Biochemist: The target is photosynthetic protein synthase I from Vibrionaceae: MKVKILVLAAALLAGLGARYAVDHFEEPKTAAVSNFALETGSSPMNLFDANDERVRVVYFGYTHCPDVCPTSLAILAASLKSLPEDTLQAIRPVFITLDPKRDTPDAAKEYAGYFHPMIEGGSGSEDTINALAKKYGVLYQVTELEDSAMEYAVDHSSYFYFLSPEGALLEKVPHTLNPNMVSDAIFRLTETATQ

The starting nanobody, numbered sequentially, is: QVQLVESGGGLVQAGGSLRLSCAASGYTSGIHIMGWFRQAPGKEREGVAAMLLRVDFPLYADSVKGRFTISRDKGKNTVYLQMDSLKPEDTATYYCAAGDSSLSPKYMKQWGQGTQVTVSS

The predicted pose of the binder on its target:
Amino acid sequence: MKVKILVLAAALLAGLGARYAVDHFEEPKTAAVSNFALETGSSPMNLFDANDERVRVVYFGYTHCPDVCPTSLAILAASLKSLPEDTLQAIRPVFITLDPKRDTPDAAKEYAGYFHPMIEGGSGSEDTINALAKKYGVLYQVTELEDSAMEYAVDHSSYFYFLSPEGALLEKVPHTLNPNMVSDAIFRLTETATQ
Amino acid sequence: QVQLVESGGGLVQAGGSLRLSCAASGYTSGIHIMGWFRQAPGKEREGVAAMLLRVDFPLYADSVKGRFTISRDKGKNTVYLQMDSLKPEDTATYYCAAGDSSLSPKYMKQWGQGTQVTVSS
Repeated sequence: MKVKILVLAAALLAGLGARYAVDHFEEPKTAAVSNFALETGSSPMNLFDANDERVRVVYFGYTHCPDVCPTSLAILAASLKSLPEDTLQAIRPVFITLDPKRDTPDAAKEYAGYFHPMIEGGSGSEDTINALAKKYGVLYQVTELEDSAMEYAVDHSSYFYFLSPEGALLEKVPHTLNPNMVSDAIFRLTETATQ
Repeated sequence: QVQLVESGGGLVQAGGSLRLSCAASGYTSGIHIMGWFRQAPGKEREGVAAMLLRVDFPLYADSVKGRFTISRDKGKNTVYLQMDSLKPEDTATYYCAAGDSSLSPKYMKQWGQGTQVTVSS
């Protein structure tokens, strides 16, 4: 009886100690992941910066994507062209590559700029891109292409992700041919509380 | 399957204008982008301007923005390149191309025969 009580007490204390250690170590990892190391051209891209109050309008794709990515970015560009200047100054449109092996920071920046000068283009390490994609539930898979100059494709979900300056997901808008679906989300998320 | 025929090239003095035309014939349902590439002697073929056909969205290389305009006639399956304020550096063979996604010649599926544009100084 006395030995069983001692064993149970020791197990409880060990469990509490393990719980404390897990909680302590996990907090630093979570904080480090929120600070993604992205680049645009030769400059750091500070995607999540509390001093930059703009809503991020993020599209995940890659420069070798046939049809869907260039169509989505063209729709984003059309939405941007329709917005008043005050609204434009409240948003930060960003293209992030899912294919950093082929898409350098320079390549991502150049590609995004083809569609609209406001659209930033970002790349990073495979680990950084994977962590960012996991954070927002961006599904993507690499598929080898037999007898193709592209060598492989990246199958991915196609959404516009509306993010707060701190990286909270505010809204998703699926791929669309209607720029009003994107511009309407921009208006909803940049309106003052009285509007 | 799709055939592309260019026209409108020629000789022009610097500061002048030319209008290129590319007519597509045959089966076009698998073509997402149509546009213009150019190749000067001793240089690699480069993208100039393209049209995303599904959304009628123009793309331009930085070197031609503000000087060149791409447009489309859906009824004739034809794209046009209006080239204004031409410079000697614009001298090249201009090719119409059709393909999938970008201004990269690597990903074009069909090419025209090319038309010469020469800009004299």

Structural biologist: Every structure and binding effect discussed here is a computational prediction, not a measurement.

Biochemist: The first candidate is L59->P in the binder's CDR2, where leucine rests against target Y114 and F115. Does it lose affinity?

Structural biologist: Yes, predicted affinity falls sharply, and no reliable pose emerges. Proline probably gives up the packing against those rings and constrains the backbone.

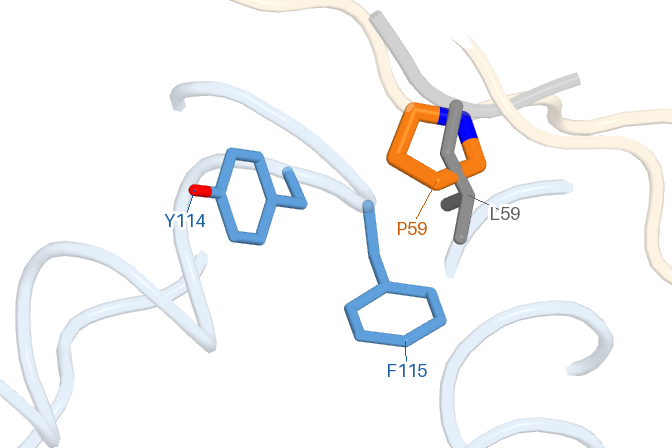
Binder mutation L59->P beside target Y114 and F115, with the old side chain gray, the new one orange and target residues blue. Throughout, dashed lines are the polar contacts of just the one model drawn; some don't hold up in repeat predictions, and the text doesn't count them.

Biochemist: Binder S102 in CDR3 grazes target T63. Is S102->D beneficial, detrimental or neutral?

Structural biologist: Strongly detrimental in the prediction, with no dependable placement. Aspartate may be costly to bury there.

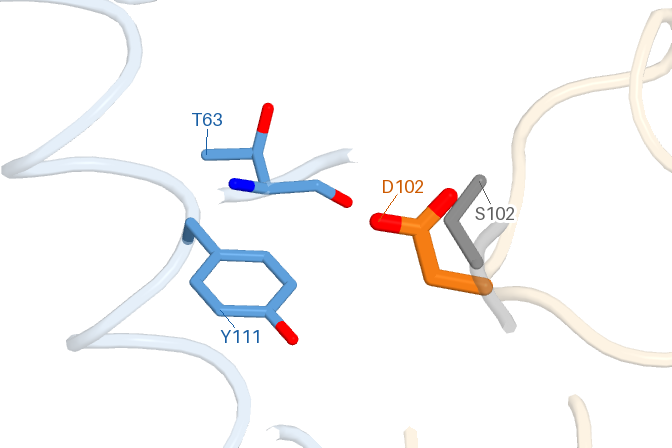
Close-up of S102->D with target T63 and Y111.

Biochemist: What happens with K106->E in CDR3, where lysine touches target A149?

Structural biologist: Modelled binding deteriorates, and the pose becomes uncertain. Charge reversal could matter, but a contact with alanine doesn't explain it.

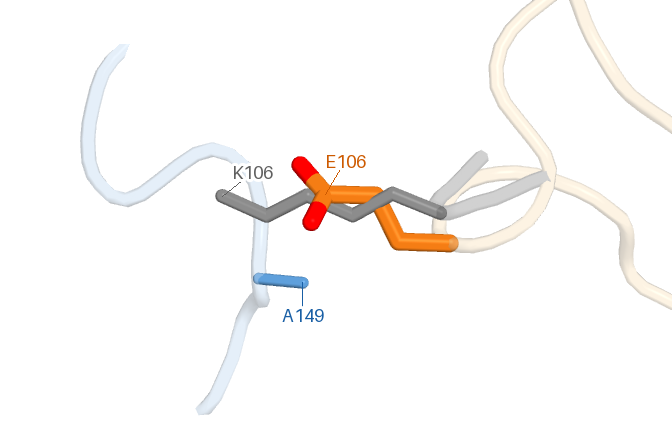
Close-up of K106->E with target A149.

Biochemist: CDR3's Y107 hydrogen-bonds to target H64 and packs against H64, A149 and M150. What would you expect from Y107->L?

Structural biologist: Expect stronger binding, so this becomes the best design so far. Leucine keeps only the H64 packing, and binder K106 leaves target A149. The hydrogen bond seems dispensable, though the contacts don't explain the gain.

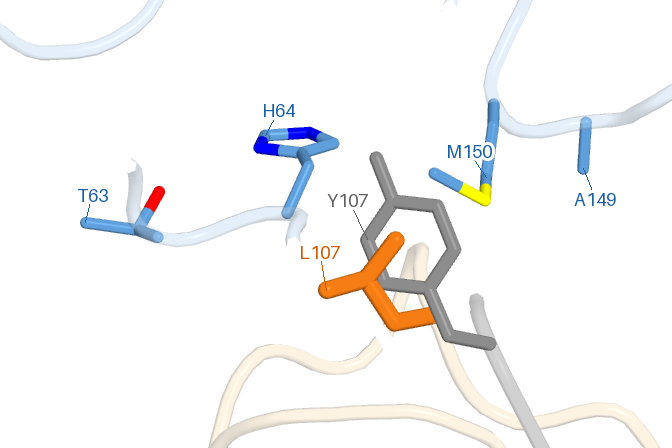
Close-up of Y107->L with target H64, A149 and M150.

Biochemist: With L107 carried forward, does R54->M gain or lose affinity? This CDR2 arginine forms a salt bridge with target D67.

Structural biologist: It loses predicted affinity. The binder sits differently, and methionine finds no lasting contact. It is long but uncharged, which suggests that the charge matters.

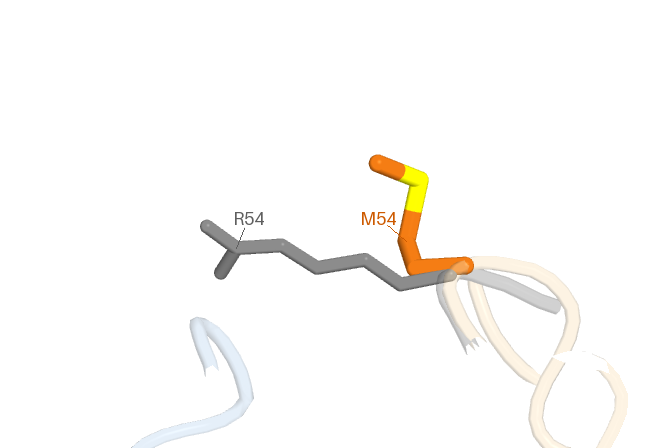
Close-up of binder mutation R54->M.

Biochemist: Take H32->K + D100->G + L107->N. CDR1's H32 touches target P66 and D67, while in CDR3, D100 touches P66 and L107 touches H64. Is affinity lost?

Structural biologist: Yes, the computed loss is large, with no trustworthy pose. Removing the side chain at 100 or making 107 polar might hurt, but the three effects can't be separated.

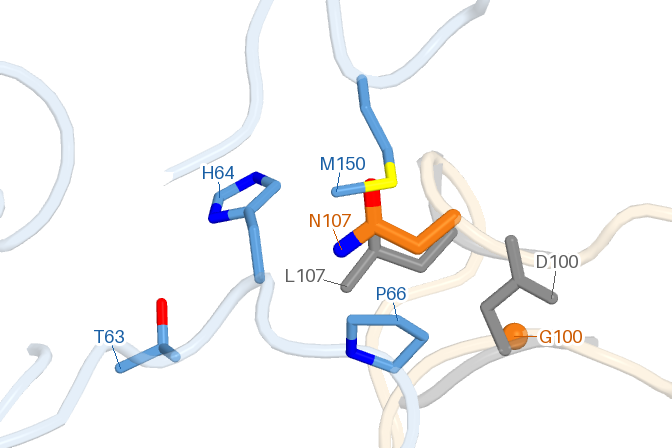
Close-up of L107->N and D100->G with target H64, P66 and M150.

Biochemist: CDR3's S101 hydrogen-bonds to the backbone of target T63 and C65 and leans on P66. How would you label S101->G?

Structural biologist: Highly beneficial, as predicted, and it is now the best design so far. Glycine forms a backbone-to-backbone hydrogen bond with target P66. Its small size and flexibility probably let the two loops fit more closely.

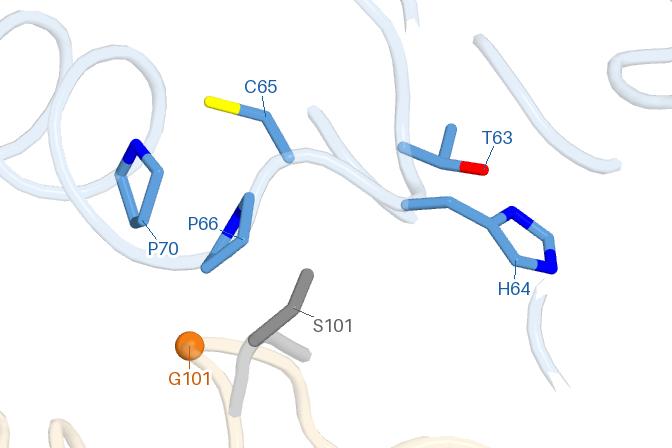
Close-up of S101->G with target T63, C65 and P66.

Biochemist: Keeping G101 and L107, what happens with R54->A? Arginine still pairs with target D67.

Structural biologist: Predicted binding deteriorates greatly. Alanine only brushes target L177, and the pose shifts. Binder H32 trades target P66 and D67 for L177, binder L52 leaves P70, and binder V55 picks up A78 and P179. As with methionine, losing the salt bridge seems to unseat the binder.

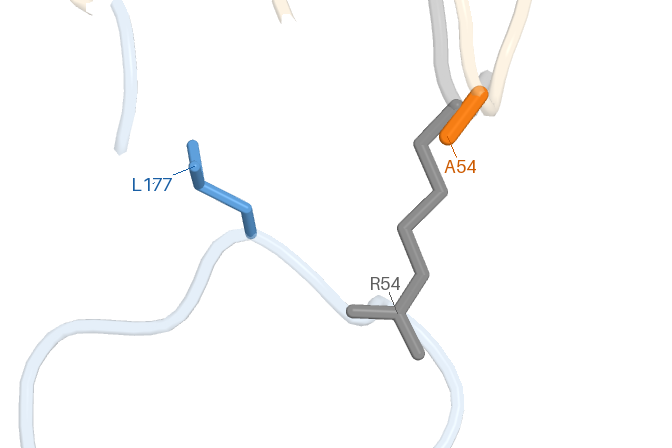
Close-up of R54->A with target L177.

Biochemist: What should I expect from L52->F + S102->Y + L107->Y? CDR2's L52 contacts target P70, S102 skims T63, Y111 and Y114, and L107 now contacts H64 and M150.

Structural biologist: Expect much weaker binding. Yet binder F52 adds target F115, Y102 packs against all three of serine's neighbors, and Y107 regains the H64 hydrogen bond. The contacts don't explain the loss. Tyrosine at 107 fared worse than leucine earlier, but the blame here can't be divided.

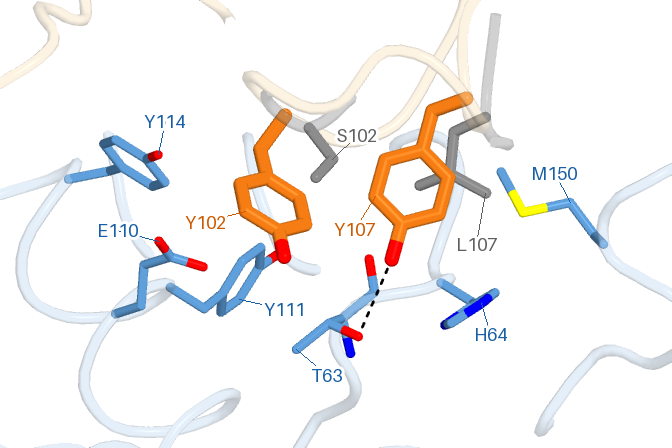
Close-up of L107->Y and S102->Y with target T63, H64, Y111, Y114 and M150.

Biochemist: Does F57->H + L59->V + D100->T gain or lose? CDR2's F57 lies against target A74, A77 and F115, L59 against Y114 and F115, and D100 against P66.

Structural biologist: It loses heavily in the model, and its placement is unreliable. A more polar ring and a shorter side chain may cover that hydrophobic helical surface poorly, though threonine could also contribute.

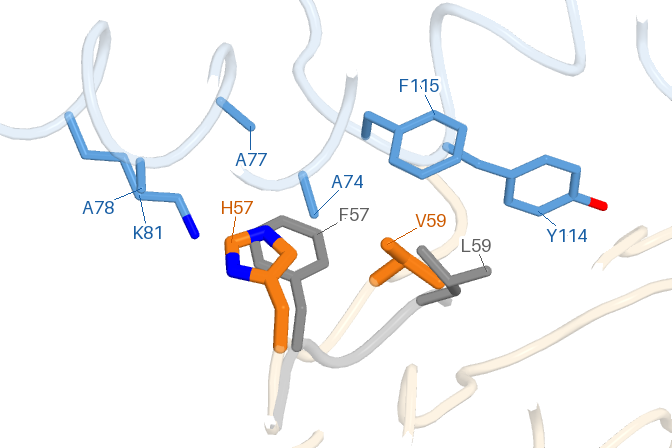
Close-up of F57->H and L59->V with target A74, A77, Y114 and F115.

Biochemist: Does F57->P + L59->M + S102->R lose affinity? It replaces the same two CDR2 contacts and the serine near target T63, Y111 and Y114.

Structural biologist: Yes, predicted affinity drops steeply, without a credible pose. Proline removes an aromatic ring and arginine brings bulk and charge, so this says little about methionine alone.

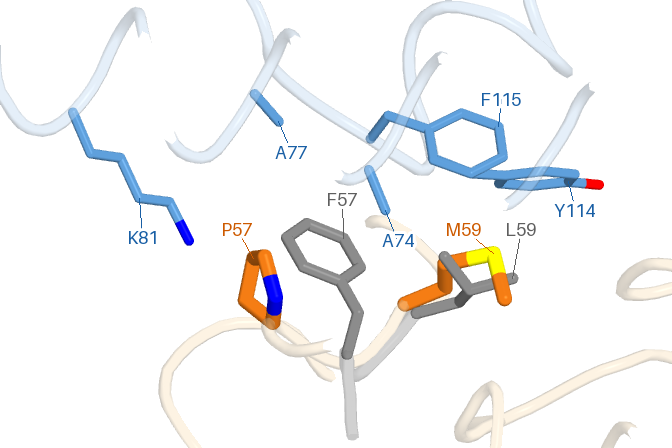
Close-up of F57->P and L59->M with target A74, A77, Y114 and F115.

Biochemist: Which label fits L59->E, replacing the leucine against target Y114 and F115?

Structural biologist: Very detrimental, by prediction, and the complex is poorly defined. A carboxylate is an unlikely partner for those rings. Together with the proline result, this suggests that leucine's nonpolar packing matters.

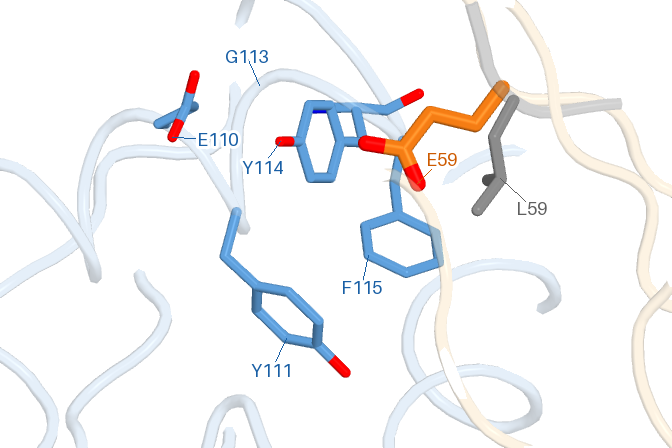
Close-up of L59->E with target Y114 and F115.

Biochemist: CDR3's L103 also touches target Y114. What happens with L103->F?

Structural biologist: Computed binding deteriorates badly. Phenylalanine still touches Y114, and binder S102 gains hydrogen bonds to the backbone of target H64 and C65. However, binder G101 and H32 both lose their hold on target P66. The larger ring probably displaces CDR3.

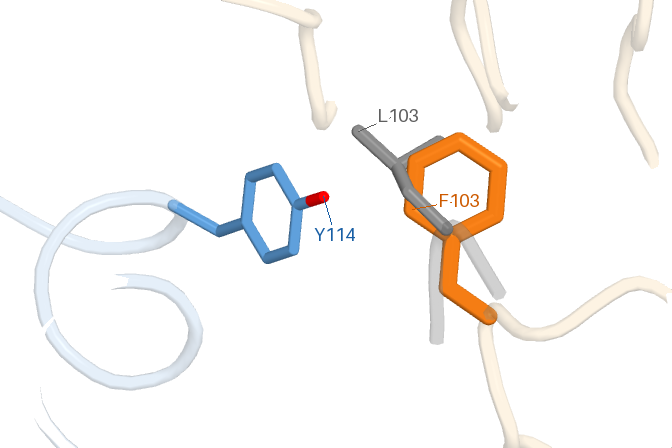
Close-up of L103->F with target Y114.

Biochemist: And what would you expect from L107->F, where leucine meets target H64 and M150?

Structural biologist: Expect roughly unchanged binding, so leucine stays. Phenylalanine keeps H64 but not M150. Either nonpolar side chain appears to serve, which hints that tyrosine's drawback is its hydroxyl.

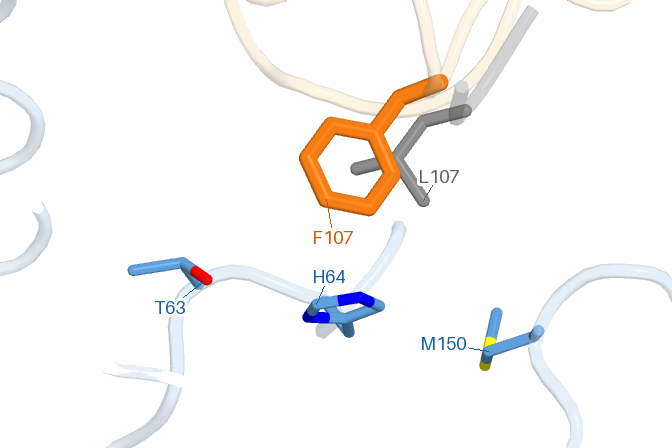
Close-up of L107->F with target H64 and M150.

Biochemist: Does H32->K + R54->K + S102->A gain or lose? H32 touches target P66 and D67, R54 pairs with D67, and S102 lightly meets T63, Y111 and Y114.

Structural biologist: It gains predicted affinity, and all three mutations are kept. Binder K32 touches target D67, K54 preserves the salt bridge, and A102 packs against Y111. Binder F57 also reaches target A78 and K81, and framework Y60 forms a backbone-to-backbone hydrogen bond with Y114. Positive charge near the aspartate and a small nonpolar group by the tyrosine could both help, but no single mutation can be credited.

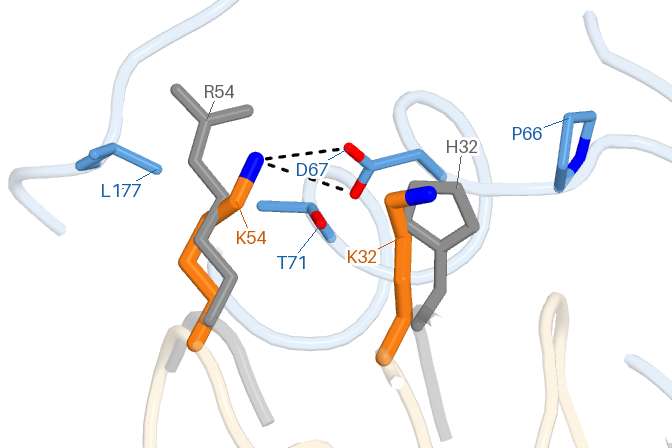
Close-up of R54->K and H32->K with target P66 and D67.

Biochemist: Which design is best overall?

Structural biologist: The one carrying H32->K + R54->K + S101->G + S102->A + Y107->L, with a confident modelled interface and far better predicted binding than the start: QVQLVESGGGLVQAGGSLRLSCAASGYTSGIKIMGWFRQAPGKEREGVAAMLLKVDFPLYADSVKGRFTISRDKGKNTVYLQMDSLKPEDTATYYCAAGDGALSPKLMKQWGQGTQVTVSS

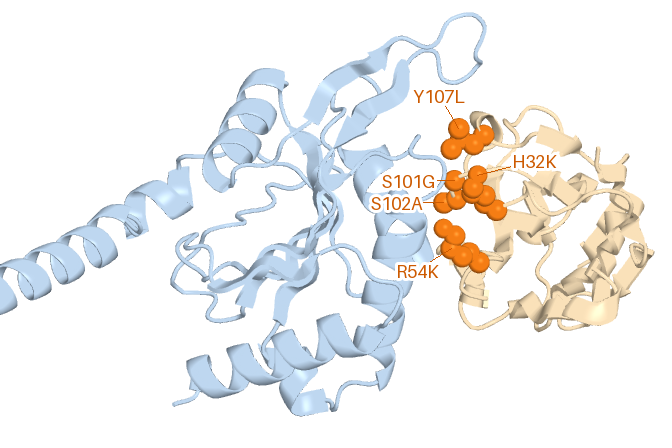
The final complex, with the target pale blue, the binder pale orange and side chains that differ from the start as orange spheres.

Biochemist: What does this target want from a binder?

Structural biologist: The predictions favor hydrophobic coverage of its helices: binder L52 on target P70, F57 on A74, A77 and F115, L59 on Y114 and F115, and L103 on Y114. They favor a positive side chain at binder 54 for target D67, with K32 nearby. Along the target's H64 to P66 loop, they favor glycine at binder 101 and leucine or phenylalanine at 107. A small residue seems to suit binder 102, beside target Y111, although alanine appears only in combination.

They disfavor an uncharged residue at binder 54, proline at 59, acidic residues at 59, 102 or 106, and phenylalanine at 103. Extra contacts alone don't ensure better predicted binding, especially when they cost the D67 salt bridge or the backbone bond to P66.